# Reshaping a minibinder against a HIT family protein

The target was a protein of the histidine triad (HIT) family from Actinomycetes, or possibly one domain of it. The binder was a 78-residue miniprotein.

Target sequence: MSAPSSCLSCTQNSEETNRRPENWIAFDDHWRVSHAVGAAVAGWLVLVPRRHVVTIADLTDEEAVALGTWQIRLSRALHTVTGCAKTYVAQFAELAGFEHVHFHVVPRADGLPHQFQGPRVFRLLGKPDQPAVTPAEVTRVSAAVHSYLHSLQRSAEITQP

Starting binder sequence: MEDSEALEIILSRPVLKEVIERKLREIGEATVEVYYNEEYNQAILTIESEDEDSFVLLIVRLDDDGNIIQAELIADID

Folding the sequences together gives this model.
């Protein structure tokens, strides 16, 4: 309703049919989880608000509560699916015209070389000597993350008083 | 698309050109590289200092018509 038509995140959020599984790994009323495009890391997730928000200061309290829960659940999913012991969580989105908020949630592999640690992990989104994971691998990891998160929901339903 | 064509598209956007030029001035002596990945319609511009302590990554997504639909800047300049 007020979302700019040139914003990729808004375009993806507006998809009602033909949703790509890797762009809709999981979601609620506030957030959508996708896999990063062109990443050399399987399970590089992107957590995106469904409302066009360009600074985290403008998140509603409801969006903020959900954000905290998502960050933890995605980190747990990545630990299970990829075997990582640690995840990186980062938000920038600072270029004019491309400011729709998004959080990177990145599995930090054991033994990750120093040149890729910390903020250097972003070199794994595009360096030519670090080939992107294949679409088939993206599909498999996305489905595994989805299944993990779905199993948590089903377990909570079974154990609820 | 060739790497040089991707660079021309990036530099055609004033906000991106201005950011790249500013980051080059901040780093000083640096290597600039551009790589285009046709499978994902993604261009990567890197600026890296000679000692590799400073770097800038500009990651750009294009649509099928060559329009920039997403861009991310990551910078760690010391």
């Amino acid at each position: 309703m007020s979302a700019p038509s040139s914003c990729l995140s808004c375009t993806q959020n507006s998809e009602e049919t033909n949703r790509r599984p890797e762009n809709w790994i999981a979601f609620d009323d506030h957030w959508r989880v996708s896999h990063a495009v062109g990443a050399a890391v399987a399970g590089w997730l992107v957590l995106v608000p469904r409302r066009h928000v360009v600074t985290i200061a403008d998140l509603t309290d409801e969006e903020a509560v959900a954000l905290g829960t998502w960050q933890i659940r995605l980190s747990r999913a990545l630990h299970t699916v990829t075997g990582c012991a640690k995840t990186y969580v980062a938000q920038f989105a600072e270029l004019a015209g491309f400011e729709h908020v998004h959080f990177h949630v990145v599995p930090r592999a054991d033994g990750l070389p120093h040149q890729f640690q910390g903020p250097r992990v972003f070199r794994l989104l595009g360096k030519p000597d670090q080939p992107a994971v294949t679409p088939a691998e993206v599909t498999r990891v996305s489905a595994a993350v989805h299944s993990y998160l779905h199993s948590l929901q089903r377990s909570a339903e079974i154990t609820q008083p | 698309m060739e790497d040089s064509e991707a660079l021309e598209i990036i530099l055609s956007r004033p906000v991106l050109k201005e950011v790249i030029e500013r980051k080059l001035r901040e780093i000083g002596e640096a290597t600039v590289e551009v790589y285009y990945n046709e499978e994902y319609n993604q261009a990567i511009l890197t600026i890296e200092s000679e000692d590799e302590d400073s770097f800038v990554l500009l990651i750009v997504r294009l649509d099928d018509d060559g329009n920039i639909i997403q861009a991310e800047l990551i910078a760690d300049i010391d």

The site on the target combined nonpolar side chains (Leu8, Val37, Phe92, Leu95, Phe98, Phe122 and Leu125), the strand residues His102 and His104, and a basic stretch containing Arg120, Arg123 and Lys127. The binder met it mainly with its β-strands and nearby loops.

All structures and outcomes here were computed, and none was measured in an experiment. Each candidate carried one or more substitutions in the binder and was compared with the template, the best design up to that point. The starting design was the first template.

## Candidate 1

Glu48→Asp, Gln70→Thr and Leu73→Lys together came out far behind in the prediction, with no reliable binding pose. In the template, Glu48 formed salt bridges with target Arg123 and Lys127, Gln70 lay against target Leu8, and Leu73 against target Leu95. Shorter side chains or a charge beside a leucine could have been costly, but the effects could not be separated.

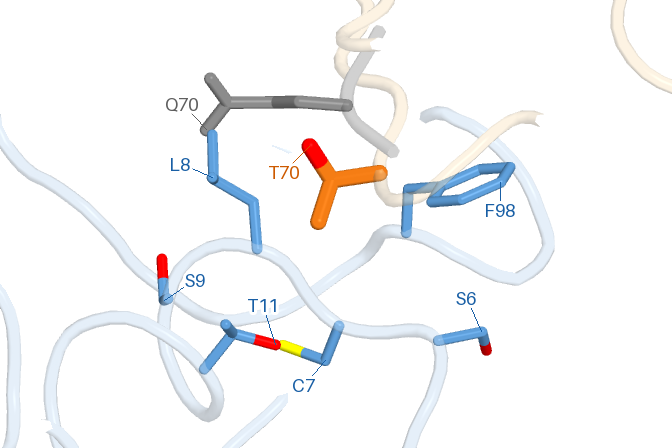
Gln70→Thr near target Leu8, Ser9 and Phe98, with the old side chain in gray, the new one in orange and target residues in blue. Each close-up shows one of several predicted models, with close polar atoms joined by dashes; only those that persist from model to model count as bonds in the text.

## Candidate 2

Ala71→Glu was predicted to impair binding severely. The alanine, on the binder's fourth strand, had rested against target Phe98, and the candidate could not be placed with confidence. A long, charged side chain was probably a poor replacement for a methyl group facing an aromatic ring.

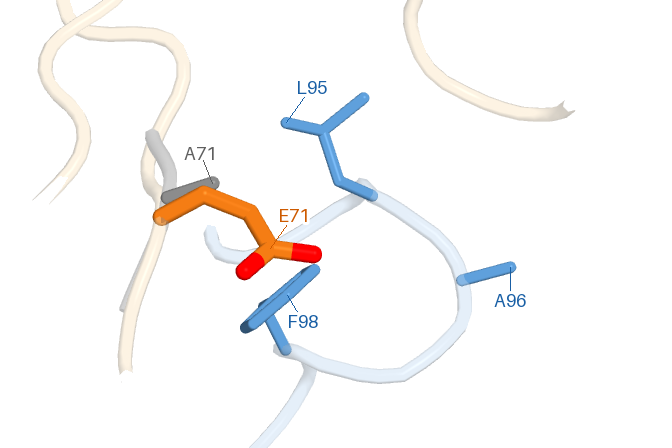
Ala71→Glu, overlaid on the template's pose, near target Leu95, Ala96 and Phe98.

## Candidate 3

With Glu72→Asp, the modelled interaction got weaker. The glutamate, also on the fourth strand, had hydrogen-bonded to target His102 and His104, whereas aspartate reached only His102. Aspartate has the same charge but is one methylene shorter, which suggested that reach mattered here.

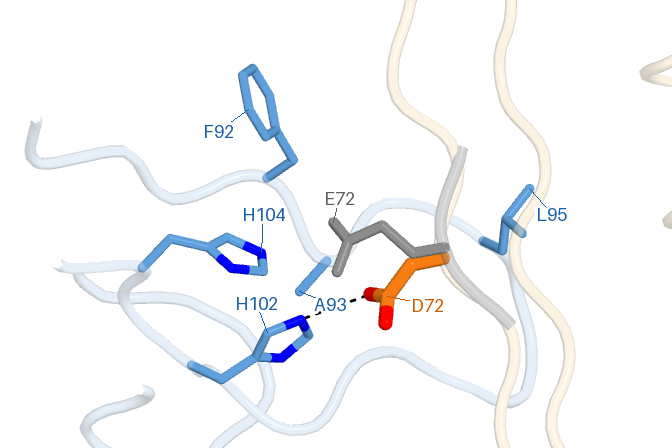
Glu72→Asp near target Phe92, His102 and His104.

## Candidate 4

The predicted effect of Tyr40→Gln, Glu52→Asp and Ala71→Leu was strongly negative, and no dependable pose emerged. The binder's loop residue Tyr40 had covered target Val37, Gly38 and Ala132 and hydrogen-bonded to the Val133 backbone. Glu52 had bonded to target Arg120 through its own backbone, which aspartate shares. The missing ring or crowding at target Phe98 by Leu71 therefore seemed likelier causes.

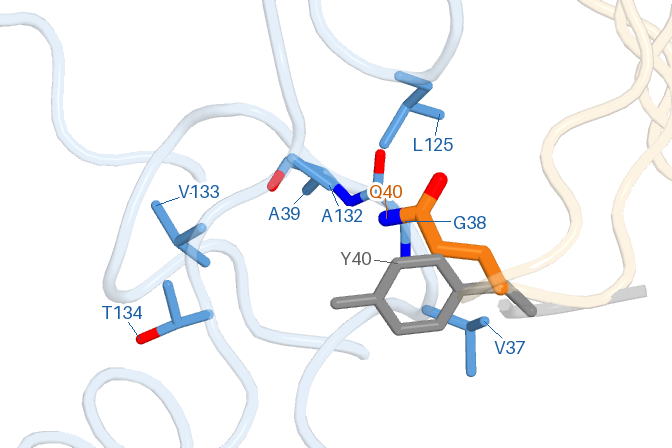
Tyr40→Gln, overlaid on the template's pose, near target Val37, Gly38, Ala132 and Val133.

## Candidate 5

Combining Tyr40→Phe, Ile69→Phe and Glu72→Val made the modelled interaction much weaker. The binder's position became uncertain. Phe40 kept the ring but lacked tyrosine's hydroxyl, Phe69 added bulk where isoleucine had touched target Leu8, and Val72 had no side-chain group to bond with the target histidines. Any of these might have contributed.

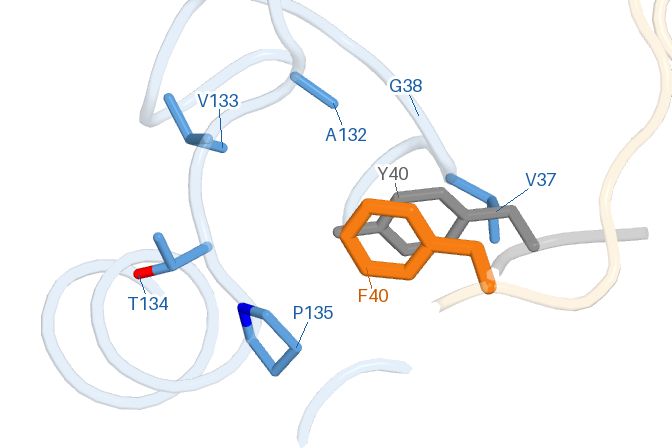
Tyr40→Phe near target Val37, Gly38, Ala132 and Val133.

## Candidate 6

Ile44→Met, Ile69→Phe and Glu72→Asp came out behind in the prediction. Met44, on the second strand, kept the contact with target Gly126 and extended to Arg123, while Phe69 stayed against target Leu8. The hydrogen bond from binder Gln42 moved from the backbone of target Val37 to that of Leu125. Asp72 again missed target His104, which, given candidate 3, might have been enough to explain the decline.

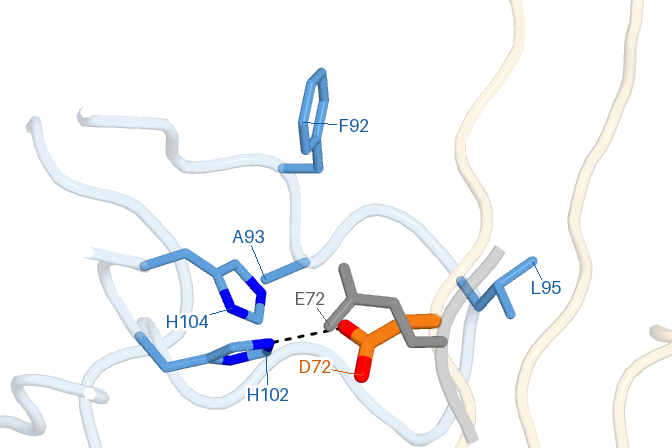
Glu72→Asp near target Leu95, His102 and His104.

## Candidate 7

Leu73→Trp left predicted binding about the same, and the template was kept. Tryptophan sat against target Leu95 as leucine had, so this fourth-strand position apparently had room for a large hydrophobic group. Elsewhere, binder Glu48 lost its salt bridge to target Lys127 and binder Phe55 moved off target Arg120, at no evident net cost.

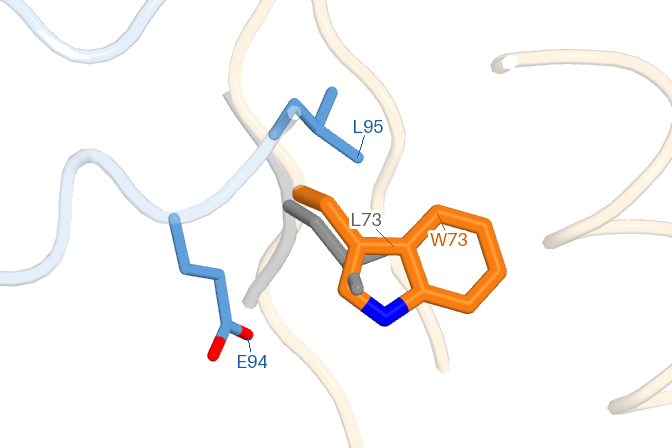
Leu73→Trp beside target Glu94 and Leu95.

## Candidate 8

Phe55→Tyr, Ile68→Val and Glu72→Met were together predicted to impair binding greatly. No trustworthy pose was found. Phe55, on the third strand, had lain against target Pro119 and Arg120, and the loop residue Ile68 against target Phe98. Their replacements were conservative, whereas methionine removed the carboxylate that engaged the target histidines, making it a plausible but unproven cause.

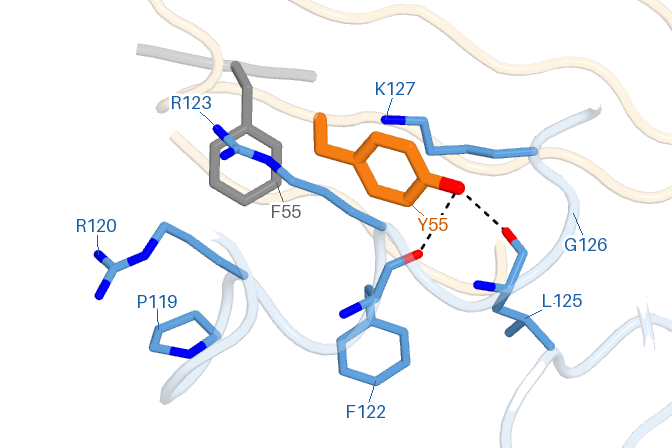
Phe55→Tyr near target Pro119, Arg120, Phe122 and Arg123.

## Candidate 9

Glu72→Val on its own had a large negative predicted effect. Valine could not reproduce the hydrogen bonds to target His102 and His104, and the model gave no convincing complex. Shortening the acid had been a setback and removing it was a greater one, pointing to these bonds as an anchor. This substitution could also have accounted for candidate 5.

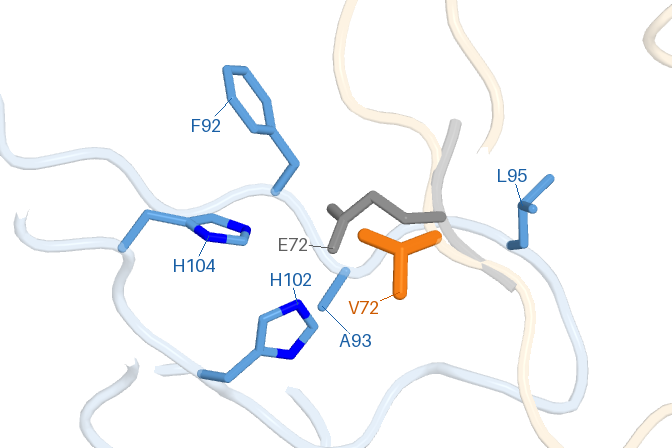
Glu72→Val, overlaid on the template's pose, near target Phe92, His102 and His104.

## Candidate 10

With Ile44→Gln, Phe55→Gln and Leu73→Ile, the candidate fell far behind in the prediction. Its placement was unresolved. Polar amides replaced the hydrophobic groups that had faced target Gly126, Pro119 and Arg120, and the side chain beside target Leu95 changed its branching. Lost nonpolar packing was a reasonable explanation, though no substitution could be singled out.

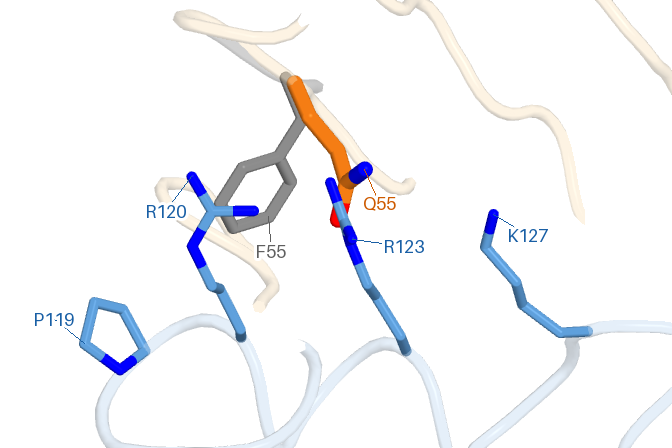
Phe55→Gln, overlaid on the template's pose, near target Pro119, Arg120 and Arg123.

## Candidate 11

Ala71→Pro sharply weakened the modelled interaction. No credible pose remained in which to assess the contact with target Phe98. Proline is nonpolar, but it lacks a backbone NH and restricts backbone angles, so it may have distorted the strand that also carried binder Glu72.

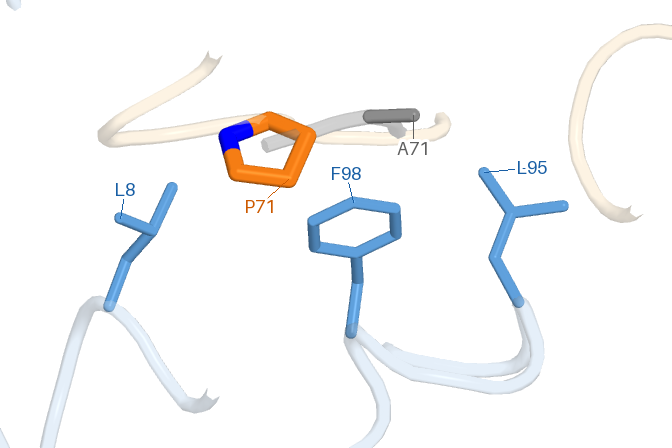
Ala71→Pro near target Leu8, Leu95 and Phe98.

## Candidate 12

Ile44→Val was predicted to improve binding, and this candidate became the template. Valine kept the contact with target Gly126, and its β-branched shape suits a strand. Binder Asp76 now touched target Pro119, while binder Gln42 lost its hydrogen bond to the target Val37 backbone. The smaller side chain may have let the binder settle differently, but the contacts did not clearly explain the gain.

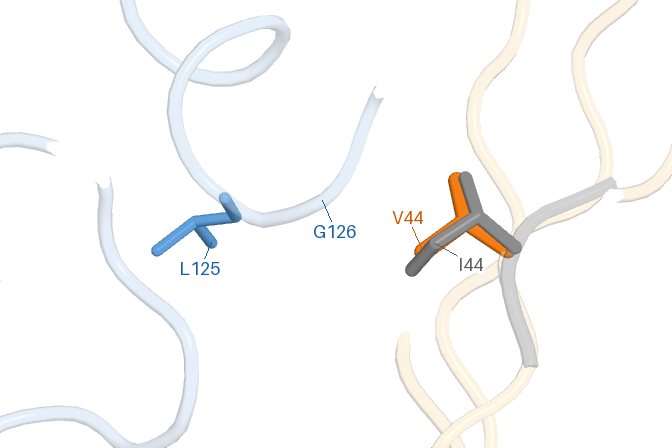
Ile44→Val beside target Leu125 and Gly126.

## Candidate 13

Glu52→Gln, Leu57→Trp and Ala71→Leu came out far behind the Val44 template in the prediction. The binder had no well-defined pose. Glutamine could in principle have preserved the backbone hydrogen bond to target Arg120. The other substitutions added bulk where Leu57 had met target Phe122 and Ala71 had met target Phe98, so crowding was a possible cause.

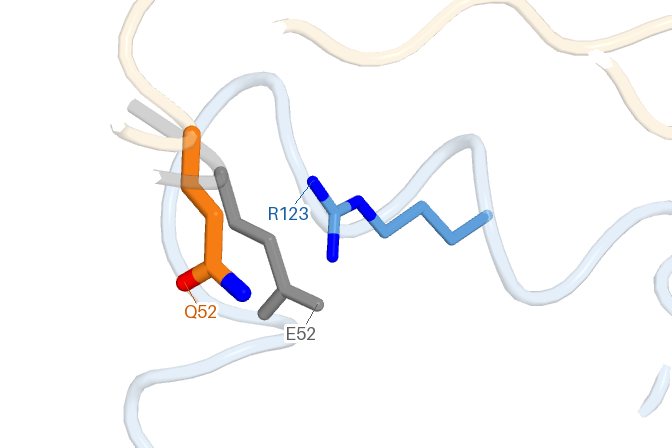
Glu52→Gln, overlaid on the template's pose, near target Arg123.

## Candidate 14

For Asp53→Thr, Phe55→Tyr and Leu57→Lys, the predicted effect was heavily negative, and the pose was again unreliable. Asp53, in a binder loop, had made a backbone hydrogen bond to target Arg120, while Phe55 and Leu57 had covered target Pro119, Arg120 and Phe122. Removing an acid and adding a lysine near this basic stretch may have been unfavorable, although the tyrosine could not be ruled out.

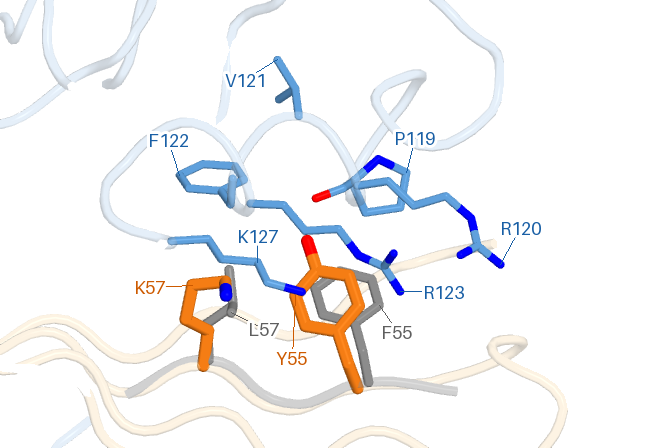
Phe55→Tyr and Leu57→Lys, overlaid on the template's pose, near target Pro119, Arg120, Phe122 and Arg123.

## Candidate 15

Arg13→Asn, Val44→Ile and Arg61→Gln were jointly predicted to impair binding. Arg13 had leaned on target Phe98, but the shorter asparagine found no stable partner. Ile44 still touched target Gly126, and position 61 shifted from target Val37 to Leu8. Binder Ile69 gained a backbone hydrogen bond with target Leu8, while binder Tyr40 left target Ala132. Undoing the valine substitution may have contributed, as may the lost Phe98 contact.

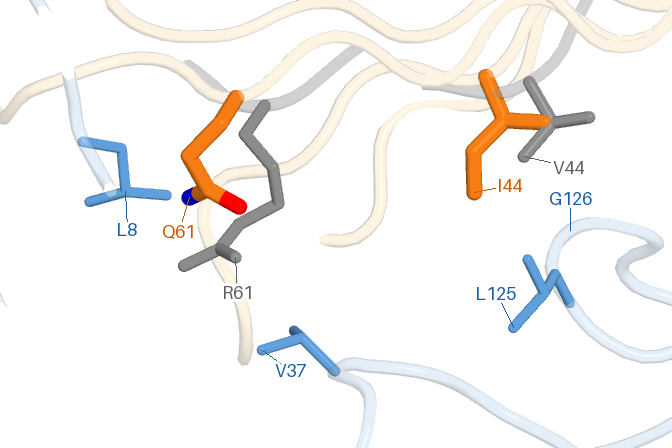
Arg61→Gln and Val44→Ile near target Leu8, Val37, Leu125 and Gly126.

## Candidate 16

After Arg61→Trp, the modelled interaction was weaker. On the third strand, arginine had touched target Val37; tryptophan kept that contact, hydrogen-bonded to the Val37 backbone and reached Leu125. Binder Leu16 and Phe55 picked up target Leu95 and Arg123, respectively, but Phe55 left Pro119 and binder Glu72 no longer packed against His102. The local gains may have come at the expense of the fit elsewhere.

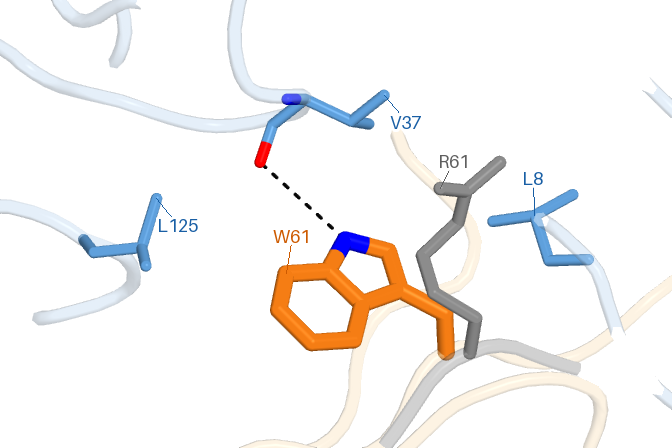
Arg61→Trp near target Leu8, Val37 and Leu125.

## Candidate 17

Ala71→Ser came out far behind in the prediction. Serine still touched target Phe98, and binder Leu16 and Phe55 gained contacts with target Leu95 and Arg123, so the contacts did not explain the drop. One inference, consistent with the glutamate, leucine and proline candidates, was that this position needed to be small, nonpolar and compatible with a strand.

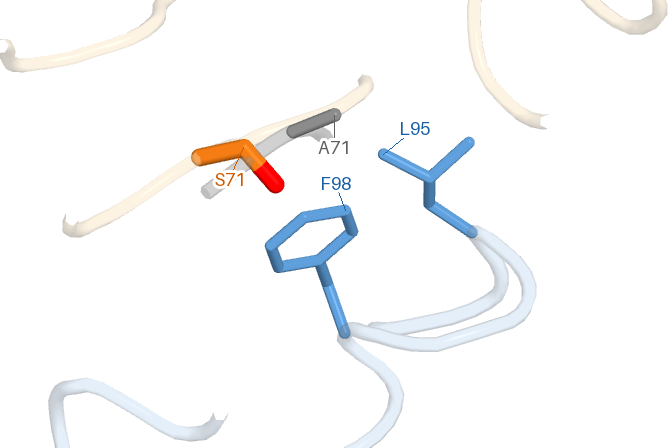
Ala71→Ser beside target Leu95 and Phe98.

## Candidate 18

Glu48→Leu, Ile59→Arg and Asp76→Tyr came out ahead in the prediction and were carried forward. Leu48 gave up the salt bridges to target Arg123 and Lys127 and only grazed Arg123. Arg59, on the third strand, kept isoleucine's contact with target Leu125 and added a hydrogen bond to the Val37 backbone, a dual role suited to its long chain and polar tip. Tyr76 replaced an acid with a ring against target Pro119.

Elsewhere, binder Gln42 regained its bond to target Val37, and binder Leu16 and Glu39 touched target Leu95 and Pro135. Binder Tyr40, Glu52 and Leu57 lost their links to target Ala132, Arg120 and Phe122, respectively. The benefit could be assigned only to the substitutions as a set.

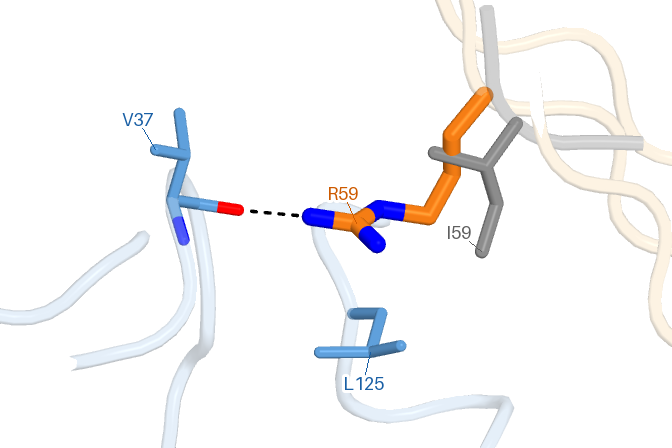
Ile59→Arg near target Val37 and Leu125.

## The final design

Candidate 18 was the best design overall, with a confidently modelled interface and better predicted binding than the start. It carried Ile44→Val, Glu48→Leu, Ile59→Arg and Asp76→Tyr.

Final binder sequence: MEDSEALEIILSRPVLKEVIERKLREIGEATVEVYYNEEYNQAVLTILSEDEDSFVLLRVRLDDDGNIIQAELIAYID

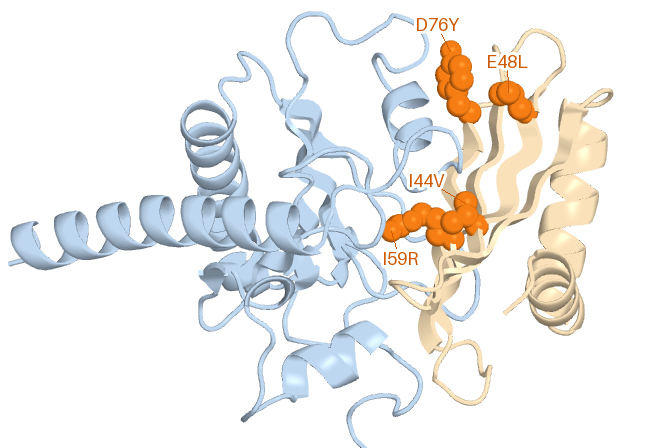
The final complex, with the target in pale blue, the binder in pale orange and side chains that differ from the start as orange spheres.

## What the predictions favored

The clearest preferences lay on the binder's fourth strand: alanine at 71 against target Phe98, and glutamate at 72, long enough to bond with target His102 and His104. Hydrophobic neighbors completed this edge, with Ile69 on target Leu8, Ile74 on target Phe92 and Phe122, and leucine or tryptophan at 73 on target Leu95.

Valine was favored over isoleucine at binder position 44. The best design also offered the target backbone hydrogen-bonding partners, Gln42 and Arg59 for Val37 and Tyr40 for Val133, and set the rings of Phe55 and Tyr76 against target Pro119. These were never varied singly, so their individual value remained uncertain. The salt bridges from binder Glu48 were dispensable in the final combination.

The predictions argued against charge, polarity or proline at 71, and probably bulk as well, against shortening or removing the acid at 72, and against tryptophan at 61. Added contacts were not enough to make a candidate better, and the favored designs kept Ala71 and Glu72 while adjusting the surface around them.